Engineer: The target is a mannose-6-phosphate isomerase-like protein of the cupin superfamily, from Actinomycetes.
Target sequence, possibly one domain of the protein: MLTKITPAAEAASLDEYWSQRVLTAANGNLFKVAKGLGSTRWHAHDDQDETFLMLAGTLTVHLRDGSVELTPGDLLVIPRGVEHRPEAAGEARFLLVGPEVTSTEAGGKPA
Starting nanobody, residues counted straight along the chain: DVQLQASGGGSVQAGGSLRLSCVASQNINSFQYMGWYRQVPGSQRERVALILPYNTDYAGSVEGRFTISRDNAKNSIYLQMNNLKPEDSAVYYCRAVDSGSYWGQGTQVTVSS

Predicted structure:
């Protein structure tokens, strides 16, 4: 039997900021949710592109050459090697897609 | 601390089968997912198979030949490897992920032509 998952509900139930919960996997990608408040450190992921799909709130993704504001329904792909720093003035909730969990020390879980 | 003990490696001829086992020191329902990875000396670890609460996922190179499974009562996951090829020779590692990432010791698989 196939199981439907509701990412918005999963993200709303999270206990920690900047900590990814894996929902499912397909075609070599993990589908994960996280919530954020405040900011992470600057970081990059050399081994994967990272897709953000906004579910709730507003997330500002700072890049070295500018910033991108994400609101619900927006999607952004951060190519591997690109430094970024997500920031949320209020609680932001989002879906992430990529081959690995990408939480960092600045706001995520230790590997 | 989480301990993972992988076993079941060995030497087989091409076309043969092996079954890897990984026993966790705690209830495997507590992990977000588990999986098998493999590494050839001088290369990065490669994801082979994942098992999640509702589905599984495989590397394209093993799709249709390898099957990951779990037995919650034994706190174990398994990798059934059929139709083995020399390219499958590697050290195989099991991994469990919750808030952190835990790796077992490797088990060597050697497939000869």
């Amino acid at each position: 039997m196939l199981t439907k998952i509701t990412p918005a509900a999963e993200a709303a139930s999270l206990d920690e900021y900047w900590s990814q919960r894996v929902l499912t996997a397909a075609n070599g990608n993990l589908f994960k949710v996280a919530k954020g408040l405040g900011s992470t450190r600057w970081h990059a992921h050399d081994d994967q592109d990272e897709t953000f799909l906004m579910l709730a709130g507003t997330l500002t993704v700072h890049l070295r050459d500018g910033s991108v504001e994400l609101t619900p329904g927006d999607l952004l792909v951060i190519p591997r090697g690109v430094e970024h720093r997500p920031e949320a003035a209020g609680e932001a909730r989002f879906l992430l897609v990529g081959p690995e969990v990408t939480s960092t020390e600045a706001g995520g879980k230790p590997a | 601390d989480v301990q993972l003990q992988a076993s079941g490696g060995g030497s087989v001829q091409a076309g043969g089968s092996l079954r890897l086992s990984c026993v966790a020191s705690q209830n495997i329902n507590s992990f977000q997912y588990m999986g098998w990875y493999r590494q050839v000396p001088g290369s990065q670890r490669e994801r082979v198979a994942l098992i999640l609460p509702y589905n599984t996922d495989y590397a394209g190179s093993v799709e249709g030949r390898f099957t990951i499974s779990r037995d919650n009562a034994k706190n174990s996951i398994y990798l059934q490897m059929n139709n083995l090829k020399p390219e499958d020779s590697a050290v195989y590692y099991c991994r469990a992920v919750d808030s952190g990432s835990y790796w077992g010791q490797g088990t060597q698989v050697t497939v000869s032509s």
The structures and the changes in binding discussed here are all computed; none has been measured. The first design is L50→M + Y54→K, both in CDR2. How does it fare?

Analyst: It is predicted to be strongly beneficial, so it becomes the parent sequence. L50 makes only slight contact with the target's L30, whereas M50 rests firmly against it. Y54 lies against the target's T3, and K54 largely gives that up. The binder also shifts in the model, and R47 loses its hydrogen bonds to the backbone of the target's G28 and P99. Methionine's flexible, nonpolar chain probably suits L30, but the two replacements arrive together, so the gain can't be assigned to either.

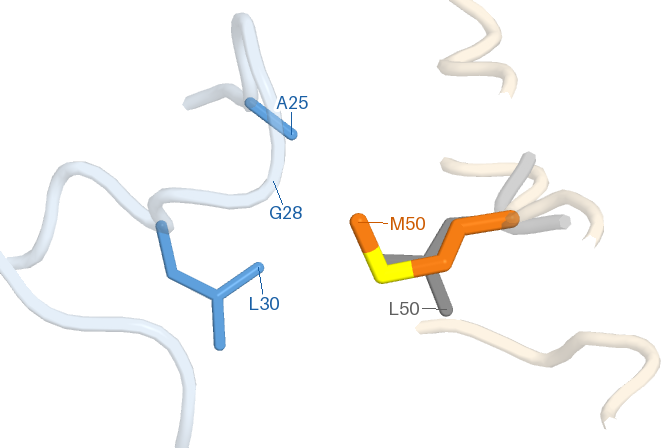
Close-up of L50→M, with the old side chain in gray, the new one in orange and the target's A25, G28 and L30 in blue. Only one of the repeated predictions is pictured each time, with dashes for its possible hydrogen bonds; the description keeps to bonds found in a majority of the models.

Engineer: With M50 and K54 in the parent sequence, what does L52→Y do, also in CDR2?

Analyst: It is expected to reduce affinity greatly, and the parent sequence stays as it is. L52 sits against the target's T24 and A25, on a strand. With Y52, the model settles on no reliable placement, so there are no new contacts to read. A likely reason is size: tyrosine is much bulkier than leucine and brings a polar hydroxyl to a spot that leucine fills with a compact nonpolar group.

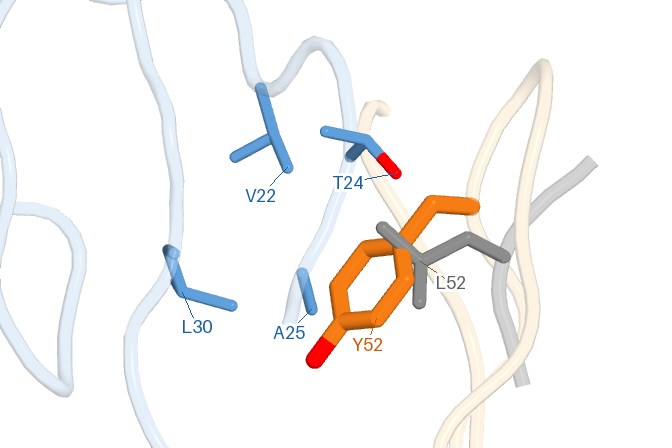
Close-up of L52→Y, with the target's V22, T24, A25 and L30.

Engineer: Next is R95→K, in CDR3. Does swapping one positive side chain for another matter?

Analyst: It is predicted to be neutral, and the replacement isn't carried forward. R95 forms a salt bridge with the target's E100, and K95 forms one too. Keeping the positive charge opposite an acid probably accounts for the similar result.

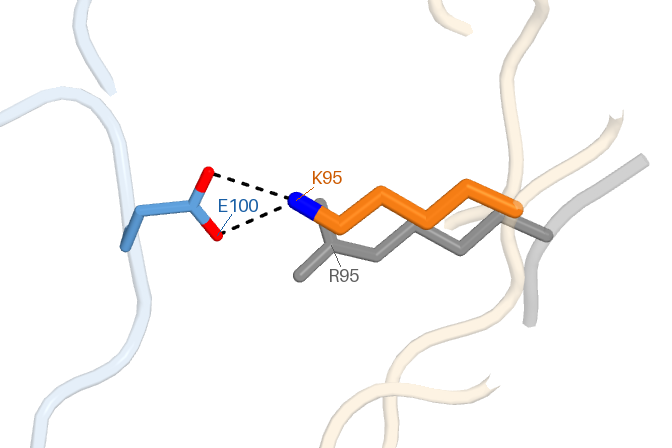
Close-up of R95→K, with the target's E100.

Engineer: Then D57→S + S99→I, one replacement in CDR2 and one in CDR3?

Analyst: This design is predicted to be strongly deleterious, and the parent sequence stands. D57 lies against the target's A25 and A26, and its side chain hydrogen-bonds to the backbone of N27 and G28. S99 only grazes the target's V101, S103 and T104. The variant has no dependable modelled pose. Serine's loss of the acid's negative charge may contribute, but the pair doesn't separate its effect from that of I99.

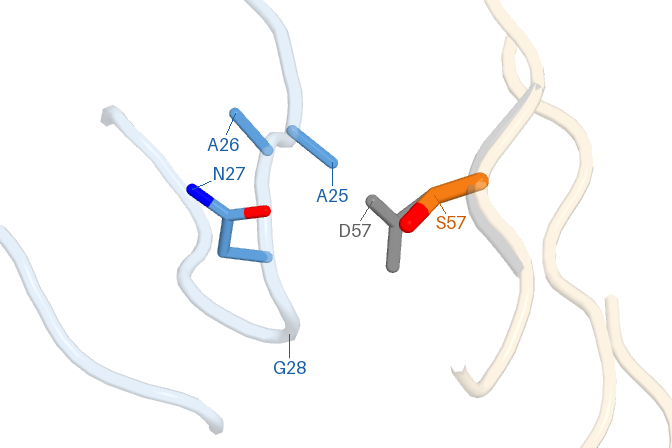
Close-up of D57→S, the variant laid onto the earlier design's pose, with the target's A25, A26, N27 and G28.

Engineer: What about N55→F + R95→H, again pairing CDR2 with CDR3?

Analyst: It is expected to reduce affinity greatly, so neither replacement is kept. N55 hydrogen-bonds to the target's T24 and to the backbone of A25; F55 instead spreads over L23, T24 and A25. At the other site, the salt bridge from R95 to the target's E100 dwindles to a slight touch from H95. Y37 gains contact with E100 and Y33 with V101, yet L52 leaves T24 and A25, and R47 leaves G28. Histidine's weaker positive charge is a plausible part of the loss, though the two replacements aren't separated.

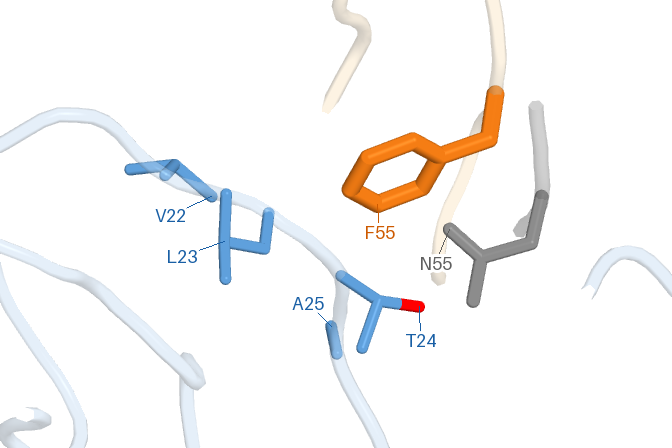
Close-up of N55→F, with the target's V22, L23, T24 and A25.

Engineer: Now D57→R by itself, which reverses the charge in CDR2?

Analyst: It is predicted to be deleterious, though not among the heaviest losses, and D57 remains. The aspartate's hydrogen bonds to the backbone of the target's N27 and G28 disappear, as does its contact with A25 and A26. R57 offers one hydrogen bond to the backbone of A25. Nearby, L52 moves from T24 to V22, while Q32 and R47 lose contacts with V22 and G28. Since this replacement stands alone, the loss belongs to it; the larger, oppositely charged side chain probably can't stand in for the acid.

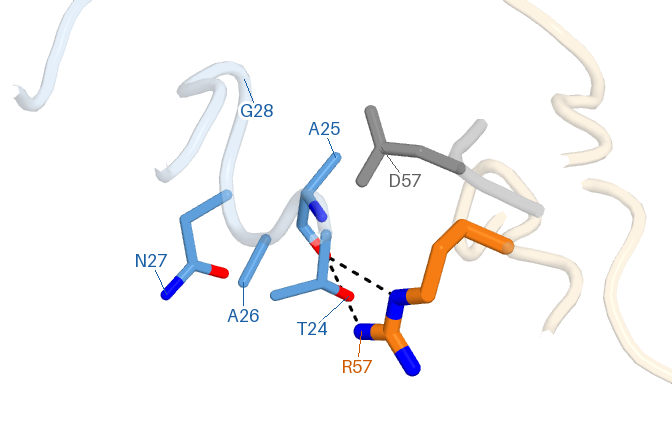
Close-up of D57→R, with the target's T24, A25, A26, N27 and G28.

Engineer: And Y33→I + D57→N, joining CDR1 and CDR2?

Analyst: It is predicted to be strongly deleterious, and the parent sequence is unchanged. Y33 lies against the target's V22 and L30, while D57 holds the A25–G28 stretch as before. The variant yields no trustworthy pose. Isoleucine lacks an aromatic ring and asparagine lacks a negative charge, so either could plausibly hurt, but the design can't say which matters more.

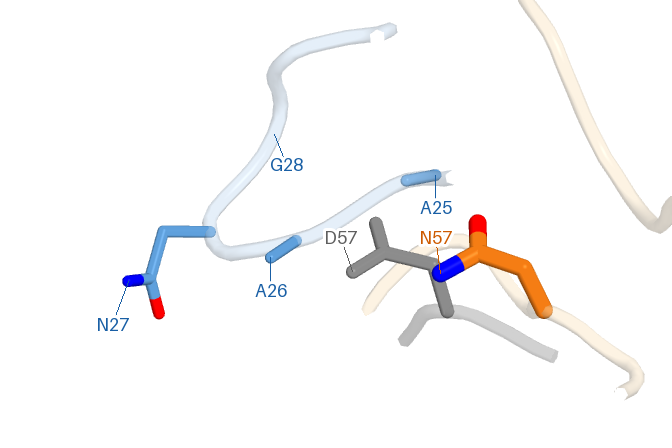
Close-up of D57→N, with the target's A25, A26, N27 and G28.

Engineer: Staying in CDR2, how does N55→V + D57→E come out?

Analyst: It is predicted to be beneficial and becomes the new parent sequence. V55 gives up N55's hydrogen bonds to the target's T24 and the backbone of A25, but rests against A25. E57 keeps everything D57 had: contact with A25 and A26, and hydrogen bonds to the backbone of N27 and G28. Elsewhere, Y33 gains hydrogen bonds to E100 and to the backbone of V101, and Y37 gains one to E100, while R47 leaves G28. Glutamate retains the negative charge, which fits its unchanged contacts; how much each replacement adds is unknown.

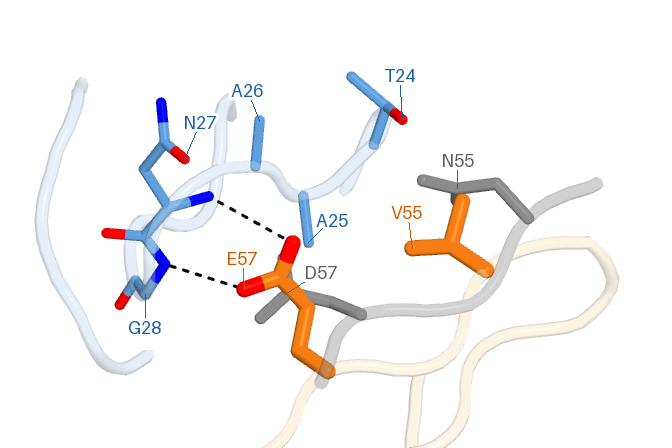
Close-up of D57→E and N55→V, with the target's T24, A25, A26, N27 and G28.

Engineer: With V55 and E57 now included, consider Q32→Y + M50→Y, in CDR1 and CDR2.

Analyst: This design is expected to reduce affinity greatly, and neither tyrosine is kept. Q32 lies against the target's V22 and hydrogen-bonds to the backbone of Q20 and V22; M50 rests on L30. With both replaced, the model finds no convincing pose. Two bulky rings may crowd the surface, but the effects of the two positions remain tangled.

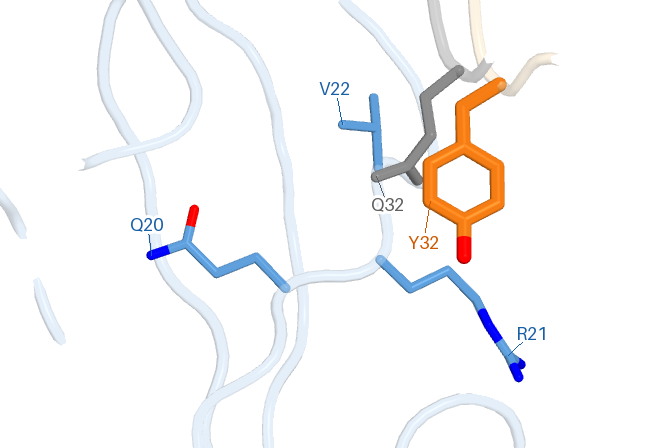
Close-up of Q32→Y, with the target's Q20, R21 and V22.

Engineer: How about K54→S + R95→Y, in CDR2 and CDR3?

Analyst: It is predicted to be strongly deleterious, so the parent sequence holds. Neither K54 nor S54 has a stable contact with the target. R95, however, has its salt bridge with the target's E100, and Y95 has no lasting contact at all. Y33 also loses its hydrogen bonds to E100 and the backbone of V101, and R47 loses a salt bridge with E100. Removing positive charge near this acid is the likelier cause, although S54 can't be ruled out.

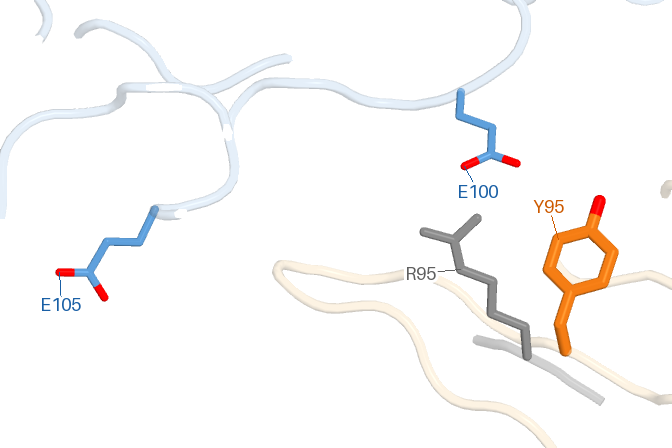
Close-up of R95→Y, with the target's E100 and E105.

Engineer: Further along CDR3, what does D98→S + G100→P do?

Analyst: It is predicted to be deleterious, and it isn't carried forward. D98 and G100 each only brush the target's T104; S98 still does, while P100 has no steady contact. E57 gains contact with N27, but L52 loses A25. These small changes don't clearly explain the result. Proline's rigidity might disturb the loop, but that is only a possibility, and the two replacements aren't separated.

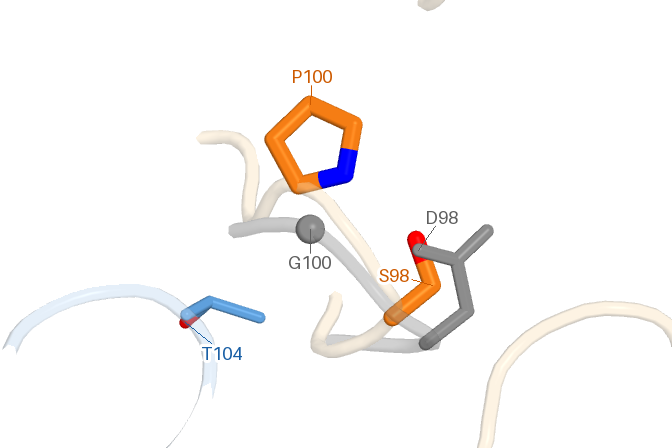
Close-up of D98→S and G100→P, with the target's T104.

Engineer: R95→K returns, this time in a parent sequence with V55 and E57. Same answer?

Analyst: No: here it is predicted to be beneficial, and K95 joins the parent sequence. The salt bridge with the target's E100 is present before and after, so the listed contacts don't explain the gain. What the two tests share is that lysine preserves the positive charge; the size of its benefit seems to depend on the surrounding sequence.

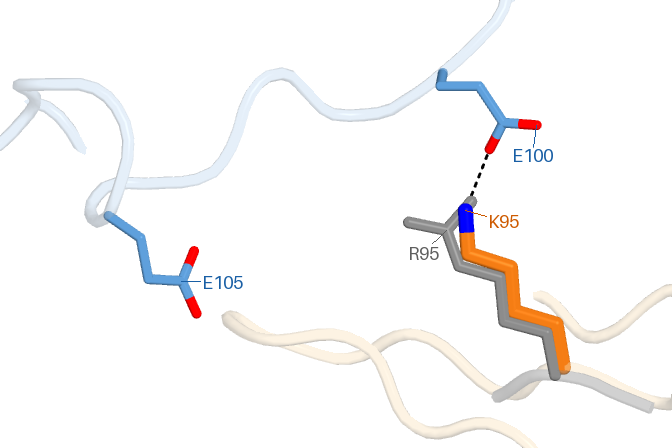
Close-up of R95→K, with the target's E100 and E105.

Engineer: What happens with Y33→F, which removes just a hydroxyl in CDR1?

Analyst: It is expected to reduce affinity greatly, so Y33 stays. F33 still lies against the target's V22 and L30, but loses contact with V101 and the hydrogen bonds to E100 and the backbone of V101. E57 also loses a hydrogen bond to the backbone of A26 and its contact with A25. As a lone replacement that keeps the ring, this points to the hydroxyl as the important feature.

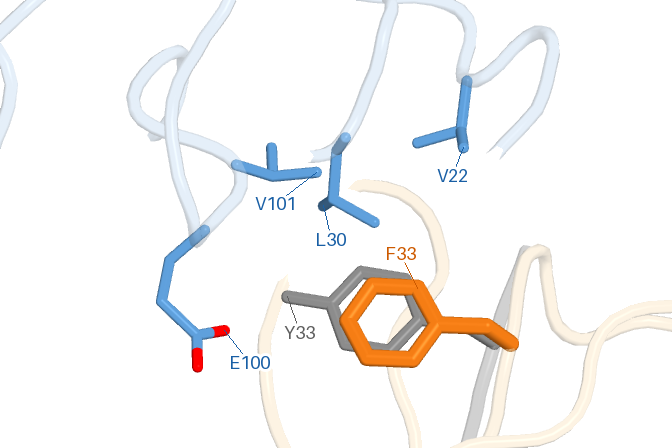
Close-up of Y33→F, with the target's V22, L30, E100 and V101.

Engineer: Then L52→T + V97→P, in CDR2 and CDR3?

Analyst: It is predicted to be strongly deleterious, and both original residues remain. L52 covers the target's T24 and A25, and V97 lies against V101. The variant has no pose worth trusting. Threonine is smaller and more polar than leucine, which probably weakens the nonpolar contact, but P97 may share the blame.

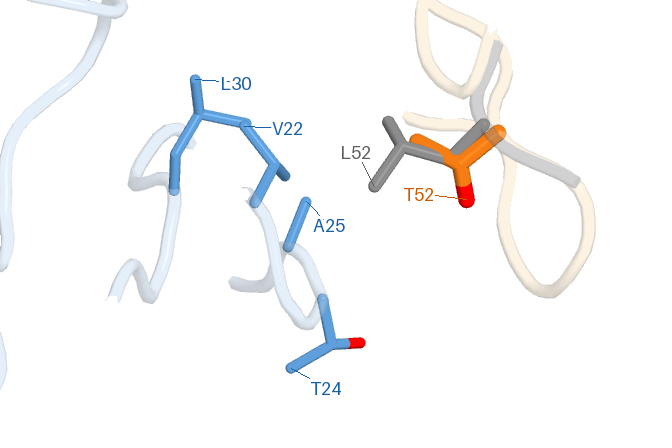
Close-up of L52→T, the variant laid onto the earlier design's pose, with the target's V22, T24, A25 and L30.

Engineer: And L52→I + E57→L, both in CDR2?

Analyst: This design is expected to reduce affinity greatly, and the parent sequence is kept. I52 still meets the target's T24 but no longer A25. L57 touches A25 and G28, yet E57's hydrogen bonds to the backbone of A26, N27 and G28 are gone. An uncharged, nonpolar side chain can't replace those bonds, a likely contributor; the share due to I52 is unresolved.

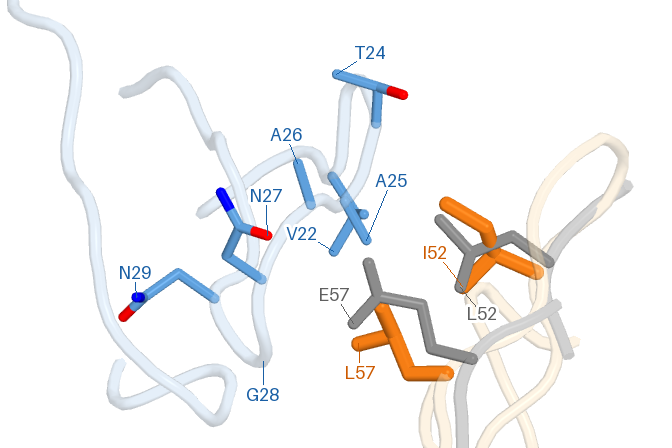
Close-up of E57→L and L52→I, with the target's V22, T24, A25, A26, N27, G28 and N29.

Engineer: What of Y33→I + L52→Q, across CDR1 and CDR2?

Analyst: It is predicted to be strongly deleterious, and neither replacement is adopted. The binder shifts in the model. I33 keeps only V101 of Y33's contacts, losing V22, L30 and both hydrogen bonds. Q52 leaves T24 and A25 for V22, where it also hydrogen-bonds to the backbone. Q32 trades V22 for a hydrogen bond to S19. Losing tyrosine's ring and hydroxyl probably hurts, as may the polar group at 52, but their shares can't be split.

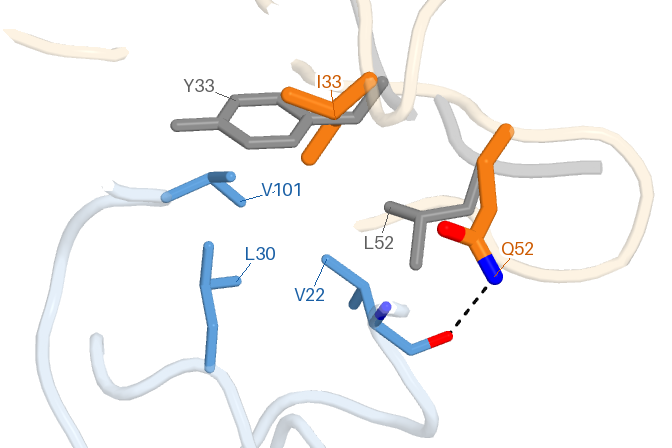
Close-up of Y33→I and L52→Q, the old binder laid onto the new pose, with the target's V22, L30 and V101.

Engineer: Which sequence stands as the overall best, and what does it teach?

Analyst: The best is the parent sequence carrying M50, K54, V55, E57 and K95, predicted to be far better than the start.
Best design: DVQLQASGGGSVQAGGSLRLSCVASQNINSFQYMGWYRQVPGSQRERVAMILPKVTEYAGSVEGRFTISRDNAKNSIYLQMNNLKPEDSAVYYCKAVDSGSYWGQGTQVTVSS

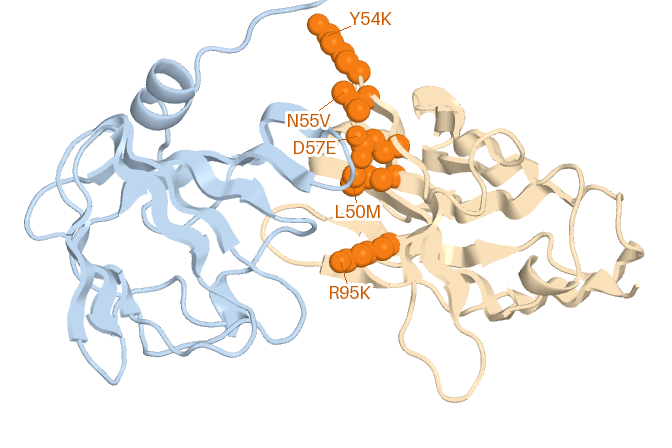
The whole final complex, with the target in pale blue, the binder in pale orange and the side chains that differ from the start as orange spheres.

Analyst: The predictions favor a binder that combines nonpolar cover over the target's strands with charge and hydrogen bonds at its loops. Position 33 wants tyrosine, ring and hydroxyl together: phenylalanine alone costs heavily, and both designs with isoleucine fail. Position 52 wants leucine, against T24 and A25. Tyrosine alone is strongly unfavorable there, and threonine, isoleucine and glutamine appear only in losing pairs.

Position 57 wants an acid facing the backbone around A26 to G28. Arginine alone is unfavorable, and serine, asparagine and leucine all occur in losing pairs; whether glutamate beats aspartate is untested in isolation. Position 95 wants a full positive charge opposite E100, with lysine neutral or beneficial depending on context, and histidine and tyrosine best avoided, though each was tested only in a pair.

The evidence is softer elsewhere. M50 against L30 and V55 against A25 come from winning pairs, while Y50 and F55 come from losing ones. Keeping Q32 near V22 and V97 near V101 is sensible, as is leaving D98, S99 and G100 alone, but no single replacement tests these. R47 and Y37, both modelled in contact with E100, were never varied, so they are best kept while the better-supported positions guide new designs.